# Designing a minibinder against restriction endonuclease subunit S

The target was restriction endonuclease subunit S.

Target sequence: MVMKLAKITELANIERSSGRVYPAGCTLIQISATRGQVLYHAEEAEIPSHYAVFLPNDMVLPKYLYHAISCQAGHFIYTVQTGLNIQMDTLNEMKLKIHTDLEKQAEIVKYLDVIEKMEAKEEATIDLLKQAKQTNLSKMFVG

Starting binder: NERERAREVFARIMRAVGRLFGDDDEEYEKAFDERFERLEEASDGDIDLEKLEEILESLEEIVEEDEEE

Predicted complex (target, then binder):
Amino acid sequence: MVMKLAKITELANIERSSGRVYPAGCTLIQISATRGQVLYHAEEAEIPSHYAVFLPNDMVLPKYLYHAISCQAGHFIYTVQTGLNIQMDTLNEMKLKIHTDLEKQAEIVKYLDVIEKMEAKEEATIDLLKQAKQTNLSKMFVG
Amino acid sequence: NERERAREVFARIMRAVGRLFGDDDEEYEKAFDERFERLEEASDGDIDLEKLEEILESLEEIVEEDEEE
Repeated sequence: MVMKLAKITELANIERSSGRVYPAGCTLIQISATRGQVLYHAEEAEIPSHYAVFLPNDMVLPKYLYHAISCQAGHFIYTVQTGLNIQMDTLNEMKLKIHTDLEKQAEIVKYLDVIEKMEAKEEATIDLLKQAKQTNLSKMFVG
Repeated sequence: NERERAREVFARIMRAVGRLFGDDDEEYEKAFDERFERLEEASDGDIDLEKLEEILESLEEIVEEDEEE
């Protein structure tokens, strides 16, 4: 079983969101007013224009790509920021070490998903979307 | 106590994840305290140590297989 050092463009198509509906399984990096956030959309959705969208190809399971970027690319993302923005062209230079066997990828995703869920209440992920629409109701009950 | 054991097990998990992707230990340590605090907050202070130990065993087995080829 072999790991490969791959340029991101070997694993995914990258585009700045047009605001259109994107298929399930995209990894997102916020490129405007960013702190280097990496997100995963498990469902088909319209994606705001301040995100770069990574559409995985057949080399990687969608959720594996998300975890590989999340685990490996933090320093790269920090390095390519200019102020609070990331230029789309610089994302093409991202390199990731990946497992080439899809069954191995699935096994890894299984455990990394559990860890991520243990670190975050499921409500916190949904809450990011709700805070865009709703007031600070949950904050009123803190304390 | 259980918190100290949970913290130790979680640290080993993060090291194992770094080794999965051939990364060095220093980078994961910078994020460790923040991630452990998130784990505690998500569990309301009642971290599932048994589950963490299961995850650790599984990840270490995967890492060993990768390193043995």

All structures were generated by modelling, and all effects on binding were predicted from them rather than measured.

## The helical face around target Tyr111 and Glu119

Design 1 was Arg19Lys + Arg35Lys + Glu60Arg. Of these binder residues, only Arg35 steadily touched the target, lying against Glu119 in a salt bridge. Versus its parent, the starting binder, the design was predicted to bind worse. Lys35 kept the salt bridge but lost the packing, so arginine's broad guanidinium group may have offered more than charge.

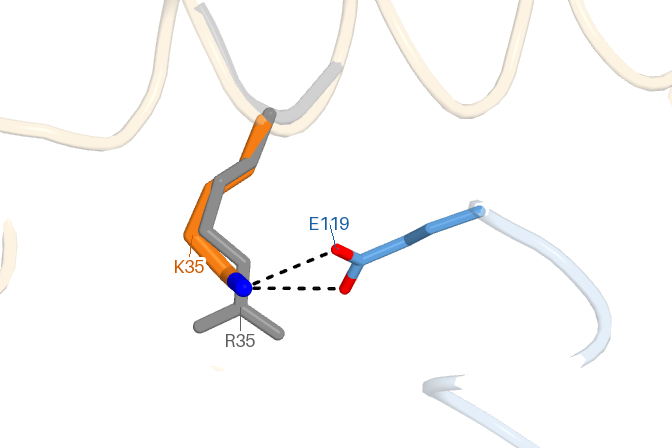
Arg35Lys beside target Glu119, with the old side chain gray, the new one orange and the target blue. Dashes in these pictures mark polar contacts in a single prediction; some don't hold up in repeat predictions, and the text doesn't count them.

Design 2 was Asp44Tyr + Asp48Glu + Leu59Tyr. The loop aspartates had grazed target Lys121 and Met118, while Leu59 rested on target Tyr111. The substitutions were expected to make a far looser binder than the parent. No reliable complex emerged; crowding by the larger ring at position 59 was one possible cause.

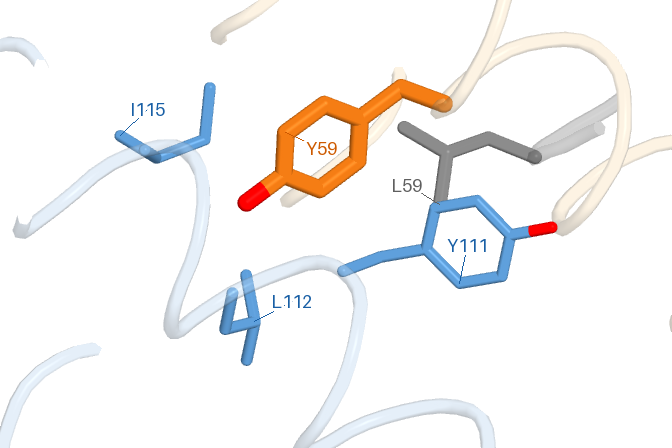
Leu59Tyr with target Tyr111, Leu112 and Ile115.

Design 3 was Phe10Trp + Ala42Trp + Lys51Tyr. Phe10 had brushed target Ile115 and Glu119, Ala42 lay against target Glu119 and Ala120, and Lys51 against target Val114 and Met118. The modelled interaction lost much of the parent's strength. Trp10 gained packing and Tyr51 kept the lysine's partners, but Trp42 found no steady contact, perhaps because an indole could not fit where a methyl had.

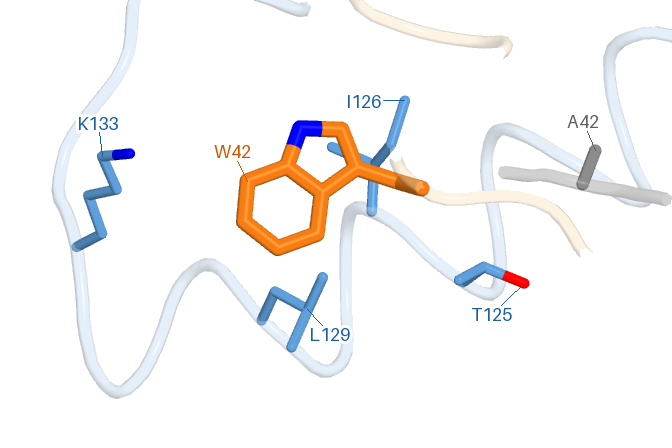
Ala42Trp with target Thr125, Ile126, Leu129 and Lys133.

Design 4 was Phe21Leu + Glu27Asn + Arg35His. Phe21, on the binder's first helix, had nestled among target Tyr64, Ala68, Cys71, Gln72 and Leu112. Glu27 skimmed target His75, and Arg35 paired with target Glu119. Applied to the parent, the set was predicted to be highly detrimental to binding. The binder could not be placed with confidence, plausibly because the aromatic ring and the arginine were removed together.

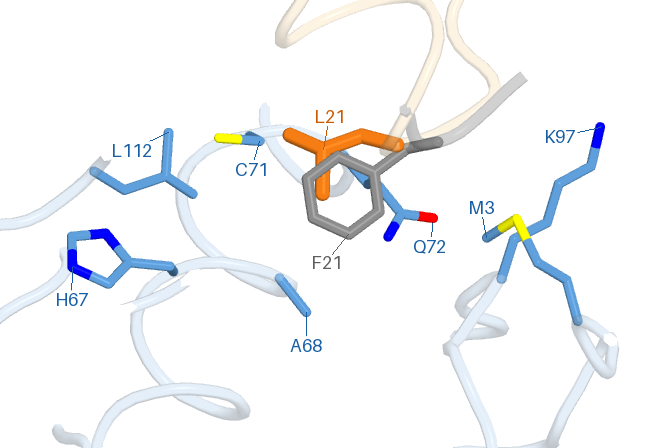
Phe21Leu with target Ala68, Cys71, Gln72 and Leu112.

Design 5 was Arg35Ser + Ile62Leu + Glu65Leu. Arg35 and Glu65 had formed salt bridges with target Glu119 and Lys104, and Ile62 leaned on target Glu107 and Tyr111. In predicted binding, the design was far inferior to the parent. Its position on the target was uncertain, but neither neutral replacement could have preserved a salt bridge.

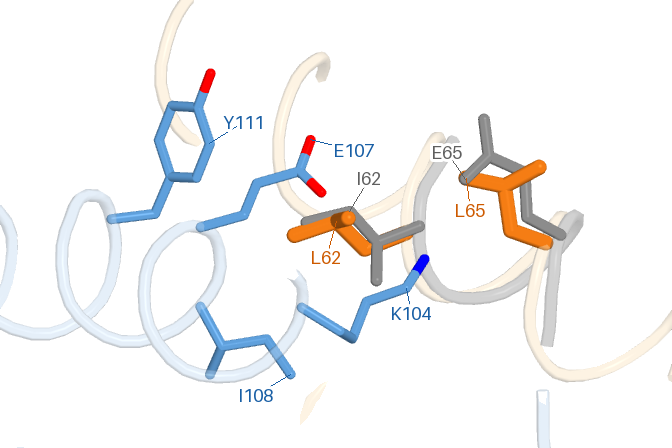
Ile62Leu + Glu65Leu with target Lys104, Glu107, Ile108 and Tyr111.

Design 6 was Ile13Met + Phe21Ile + Leu39Ile. Ile13 had touched target Ile115, Phe21 the patch around target Cys71, and Leu39 target Met118. The design was computed to bind much worse, with no dependable pose. Every replacement was hydrophobic, which suggested that side-chain shape mattered too.

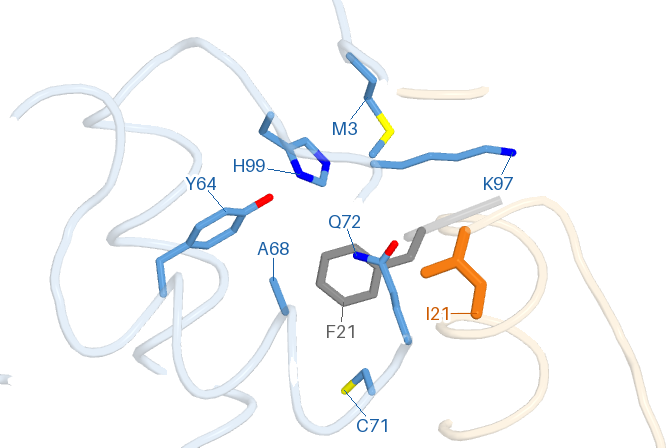
Phe21Ile with target Tyr64, Ala68, Cys71 and Gln72.

Design 7 was Leu39Tyr + Glu41Tyr + Ile62Leu. Leu39 had rested on target Met118, Glu41 grazed target Lys121, and Ile62 met target Glu107 and Tyr111. Versus the parent, predicted binding was worse. Tyr39 kept its partner, and Leu62 additionally reached target Ile108 and Lys104, the latter with a backbone hydrogen bond. Target Met118 traded binder Lys51 for Ile55. These contacts did not explain the decline.

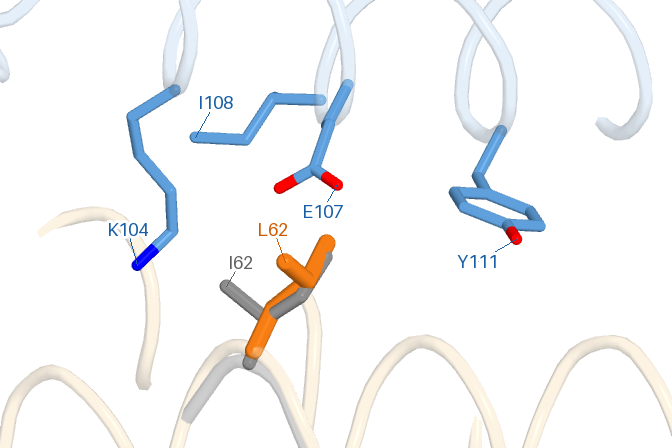
Ile62Leu with target Lys104, Glu107, Ile108 and Tyr111.

Design 8 was Phe10Tyr + Arg35Leu + Ala42Arg. All three original residues had bordered target Glu119, Phe10 only lightly. The substitutions were expected to make a much looser binder. Tyr10 hydrogen-bonded to that glutamate, but Leu35 made no lasting contact and Arg42 lay against target Glu122 instead. The new hydrogen bond probably could not replace the lost salt bridge and packing.

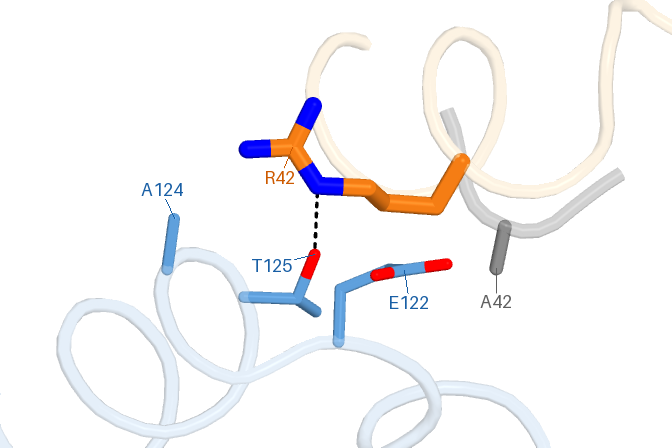
Ala42Arg with target Glu122, Ala124 and Thr125.

## The binder's third helix and the patch around target Cys71

Design 9 was Lys51Gln + Glu61Arg + Glu69Gln. Lys51 had lain across target Val114 and Met118, Glu61 had no steady partner, and the terminal Glu69 brushed target Met1. The modelled interaction gained strength over the parent, and all three substitutions were carried forward. Gln51 retained the packing, Arg61 formed a salt bridge with target Glu107, and binder Gln69 and Asp66 settled against target Val2. Reversing a negative charge near a target glutamate was a plausible contributor, though it was not tested alone.

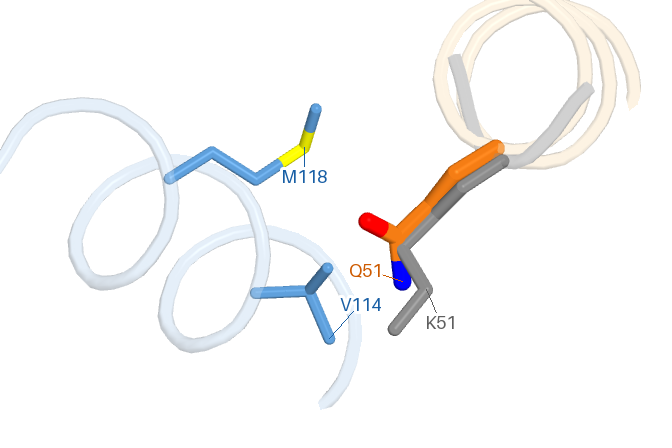
Lys51Gln with target Val114 and Met118.

Design 10 was Leu20Lys + Tyr28Arg + Ile62Tyr. In the new parent, Leu20 touched target His99 and Ile108, Tyr28 hydrogen-bonded to the backbone of target Cys71, and Ile62 met target Glu107, Ile108 and Tyr111. The set was predicted to be strongly detrimental to binding. No trustworthy arrangement was found. A charge and a bulky ring may both have fitted poorly beside target Ile108.

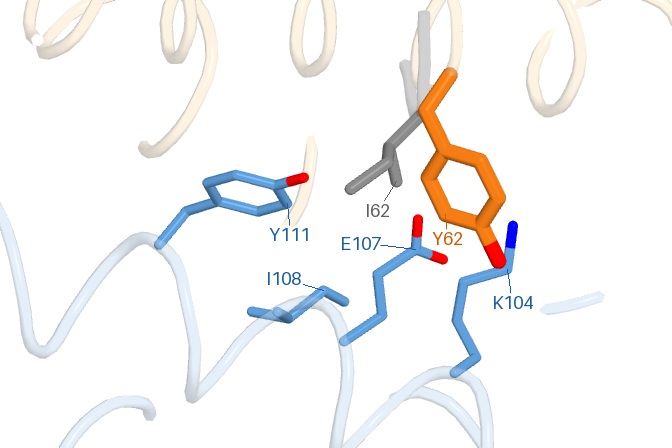
Ile62Tyr with target Lys104, Glu107, Ile108 and Tyr111.

Design 11 was Phe21His + Gly22Trp + Ser58Val. Phe21 had covered the target's Cys71 patch, the Gly22 backbone hydrogen-bonded to target Lys97, and Ser58 to target Tyr111. In computed binding, the design was far inferior to the parent, and its placement was unresolved. Histidine may have been too polar for the patch, or tryptophan may have strained the loop.

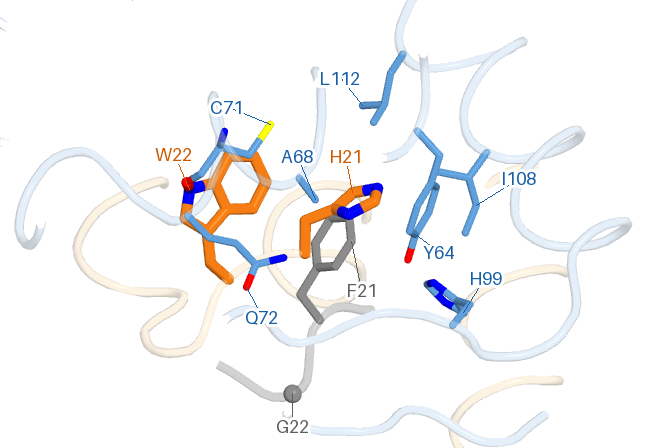
Phe21His + Gly22Trp with target Tyr64, Ala68, Cys71 and His99.

Design 12 was Phe21Thr + Leu39Met + Ile62His. The original residues had packed around target Cys71, Met118 and Tyr111, respectively. The prediction was much worse binding, without a convincing complex. Putting polar side chains at two hydrophobic contact points was the likely difficulty.

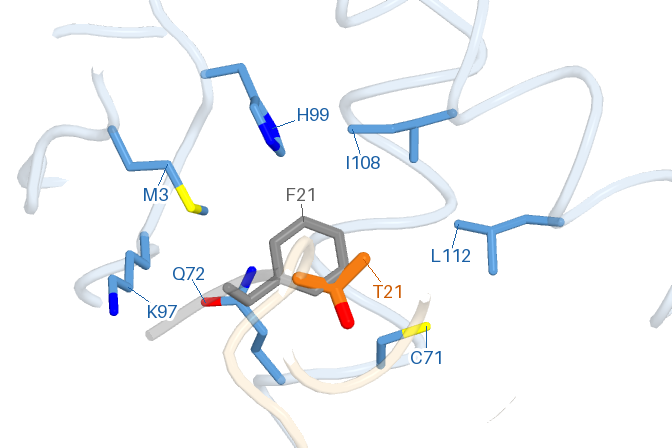
Phe21Thr with target Cys71, Gln72, Ile108 and Leu112.

Design 13 was Asp23Leu + Ile55Val + Ser58Gly. Asp23, in a loop, had scarcely reached target Cys71, Ile55 sat on target Val114 and Ile115, and Ser58 hydrogen-bonded to target Tyr111. Versus the parent, the design was predicted to bind better, and it became the new parent.

Leu23 packed against target Cys71, Val55 added target Tyr111, and binder Ile62 reached target Lys104. However, Gly58 gave up the hydrogen bond, binder Val17 and Phe21 left target Leu112, and binder Glu65 came near the like-charged target Glu107. The added nonpolar contact may have outweighed these costs, but no single substitution could be credited.

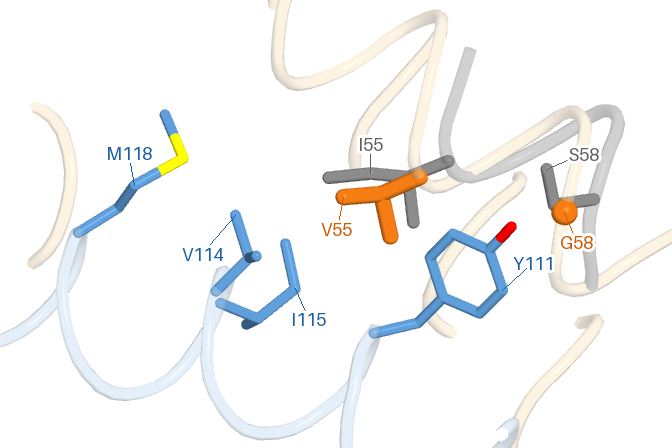
Ile55Val + Ser58Gly with target Tyr111, Val114, Ile115 and Met118.

## The surface around target Met118

Design 14 was Asp48Asn + Leu52Gly + Glu65Asp. Leu52 had pressed on target Met118, which Asp48 only skimmed, and Glu65 paired with target Lys104. The substitutions were expected to make a far looser binder. Gly52 and Asp65 hardly reached those partners, and binder Leu23 lost its hold on target Cys71. Shortening the side chains probably cost both packing and a salt bridge, and glycine may also have loosened the helix here.

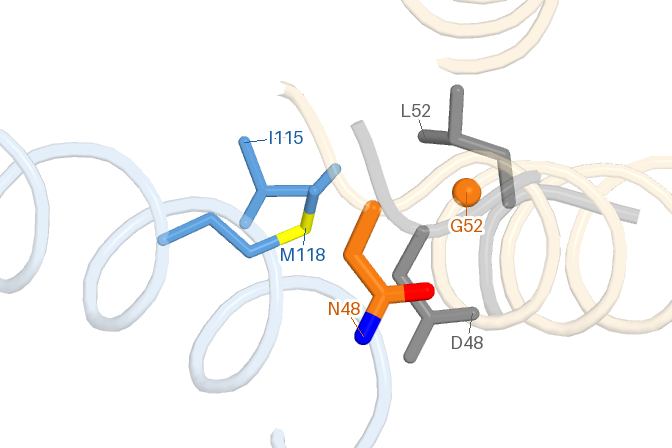
Leu52Gly + Asp48Asn with target Ile115 and Met118.

Design 15 was Ile13Ala + Glu37Ser + Leu39Met. Ile13 had touched target Ile115, Glu37 had no steady partner, and Leu39 lay on target Met118 and Glu119. The modelled interaction kept roughly the strength of the parent, which was retained. Met39 preserved the leucine's contacts. Ala13 no longer reached target Ile115, but binder Met14 did, which may have compensated.

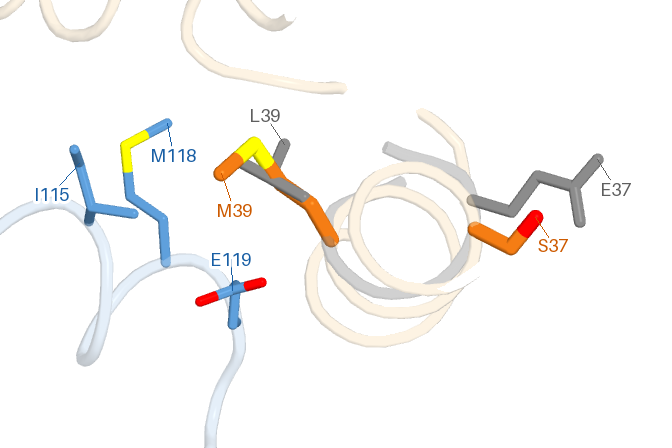
Leu39Met + Glu37Ser with target Ile115, Met118 and Glu119.

Design 16 was Leu39Tyr + Ala42Phe + Ile62Leu. Leu39 had met target Met118 and Glu119, Ala42 target Glu119 and Lys121, and Ile62 the target helix from Lys104 to Tyr111. The set was predicted to be very detrimental to binding. Leu62 kept the isoleucine's partners, but Tyr39 lost target Glu119 and Phe42 shifted to target Glu122 and Ile126. Design 7 had shared two of these substitutions and suffered less, hinting that bulk at position 42 was costly, although the parents differed.

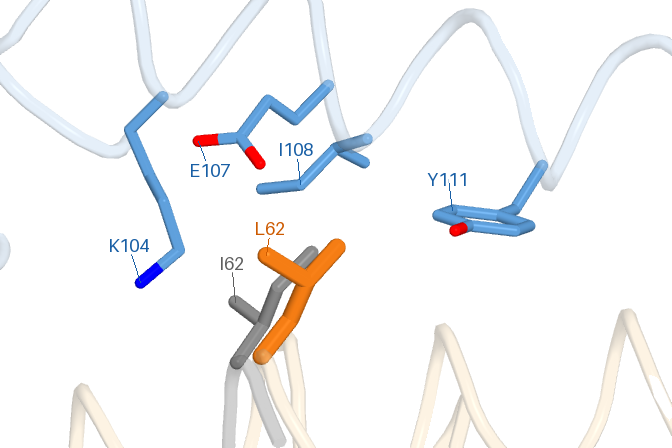
Ile62Leu with target Lys104, Glu107, Ile108 and Tyr111.

Design 17 was Arg35Leu + Leu39Val + Glu54Gln. Arg35 had paired with target Glu119, Leu39 spanned target Met118 and Glu119, and Glu54 brushed target Tyr111. In predicted binding, the design was far inferior to the parent. Leu35 and Val39 both lay against the target glutamate, while Gln54 remained peripheral. Losing the salt bridge and a contact with target Met118 offered a likely explanation.

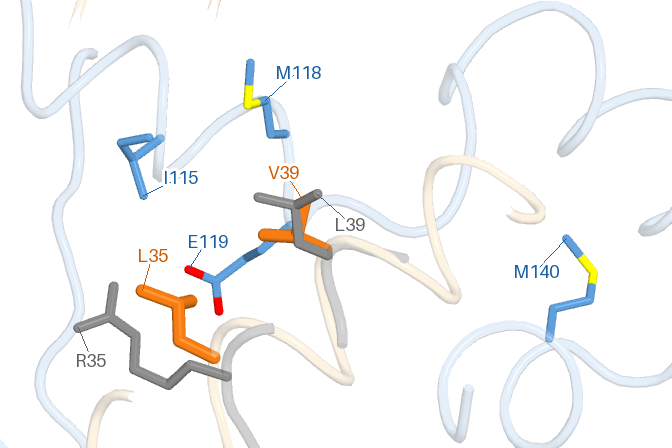
Arg35Leu + Leu39Val with target Ile115, Met118 and Glu119.

Design 18 was Val9Ala + Leu39Met + Ile47Val. Val9 had made no regular target contact, Leu39 touched target Met118 and Glu119, and Ile47 grazed that methionine. The design was computed to bind about as well as the parent, which stayed in place. Met39 added target Ile115, while binder Phe21 lost target Ala68. As in design 15, flexible methionine seemed an adequate stand-in for leucine.

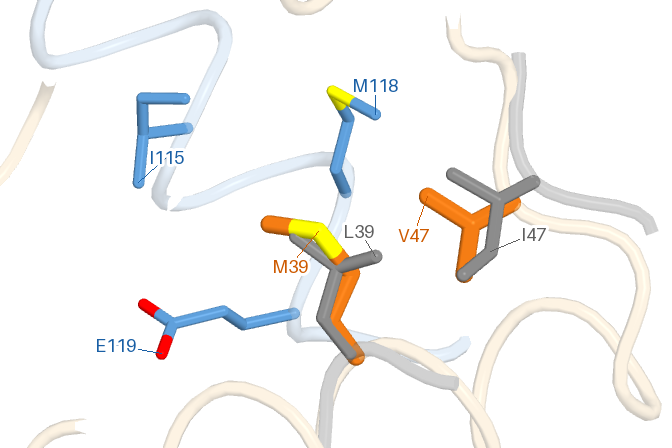
Leu39Met + Ile47Val with target Ile115, Met118 and Glu119.

Design 19 was Arg35Lys + Ala42Phe + Leu59Trp. Arg35 had bridged to target Glu119, Ala42 sat against target Glu119 and Lys121, and Leu59 against target Tyr111. Versus the parent, predicted binding was far worse. No binding mode could be assigned with confidence. Large rings at positions 42 and 59 may have kept the helices from seating closely.

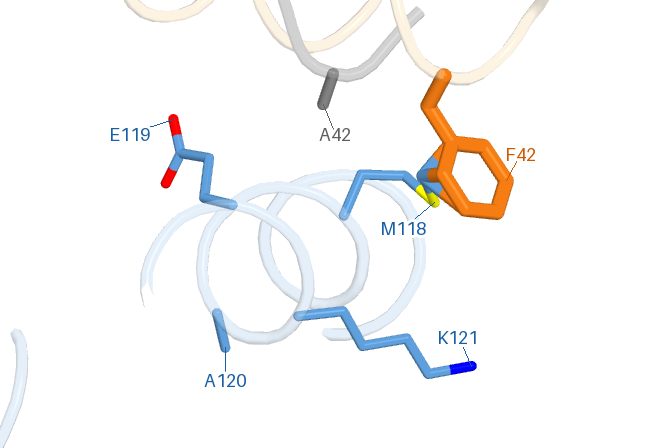
Ala42Phe with target Met118, Glu119, Ala120 and Lys121.

## The whole interface

The best overall was design 13, which had a confidently modelled interface and was predicted to bind better than the starting binder. It carried Lys51Gln + Glu61Arg + Glu69Gln from design 9, plus its own Asp23Leu + Ile55Val + Ser58Gly.

Final binder: NERERAREVFARIMRAVGRLFGLDDEEYEKAFDERFERLEEASDGDIDLEQLEEVLEGLERIVEEDEEQ

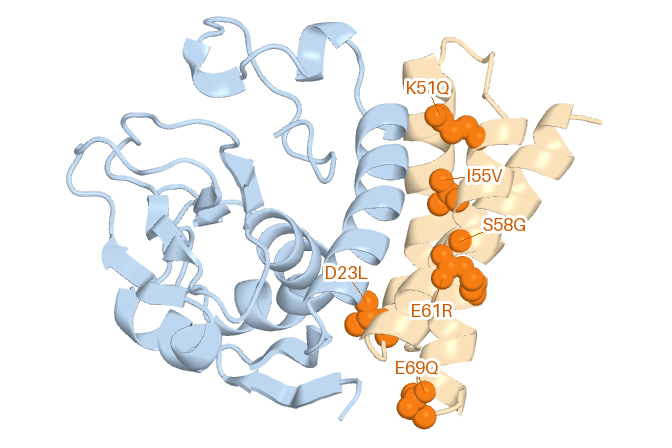
The final complex, with the target pale blue, the binder pale orange and side chains that differ from the start as orange spheres.

Because substitutions always came in groups, the preferences at individual positions were inferences. The predictions favored moderately sized aliphatic side chains along the target helix bearing Ile108, Tyr111, Val114, Ile115 and Met118. Binder Leu39, Leu52, Val55, Leu59 and Ile62 supplied these, with methionine tolerated at 39. At the target's Cys71 patch, they favored phenylalanine at binder position 21, accompanied by leucine at 23. Neither the Ile13 contact nor the Ser58 hydrogen bond of the binder appeared essential.

Around this core, the predictions favored complementary charges: binder Arg35 for target Glu119, binder Arg61 for target Glu107, and binder Glu65 and Asp66 for target Lys104. They argued against replacing binder Phe21, Arg35 or Ile62, adding bulk at 42, placing aromatic rings at 39 or 59, and shortening the side chains at 52 and 65.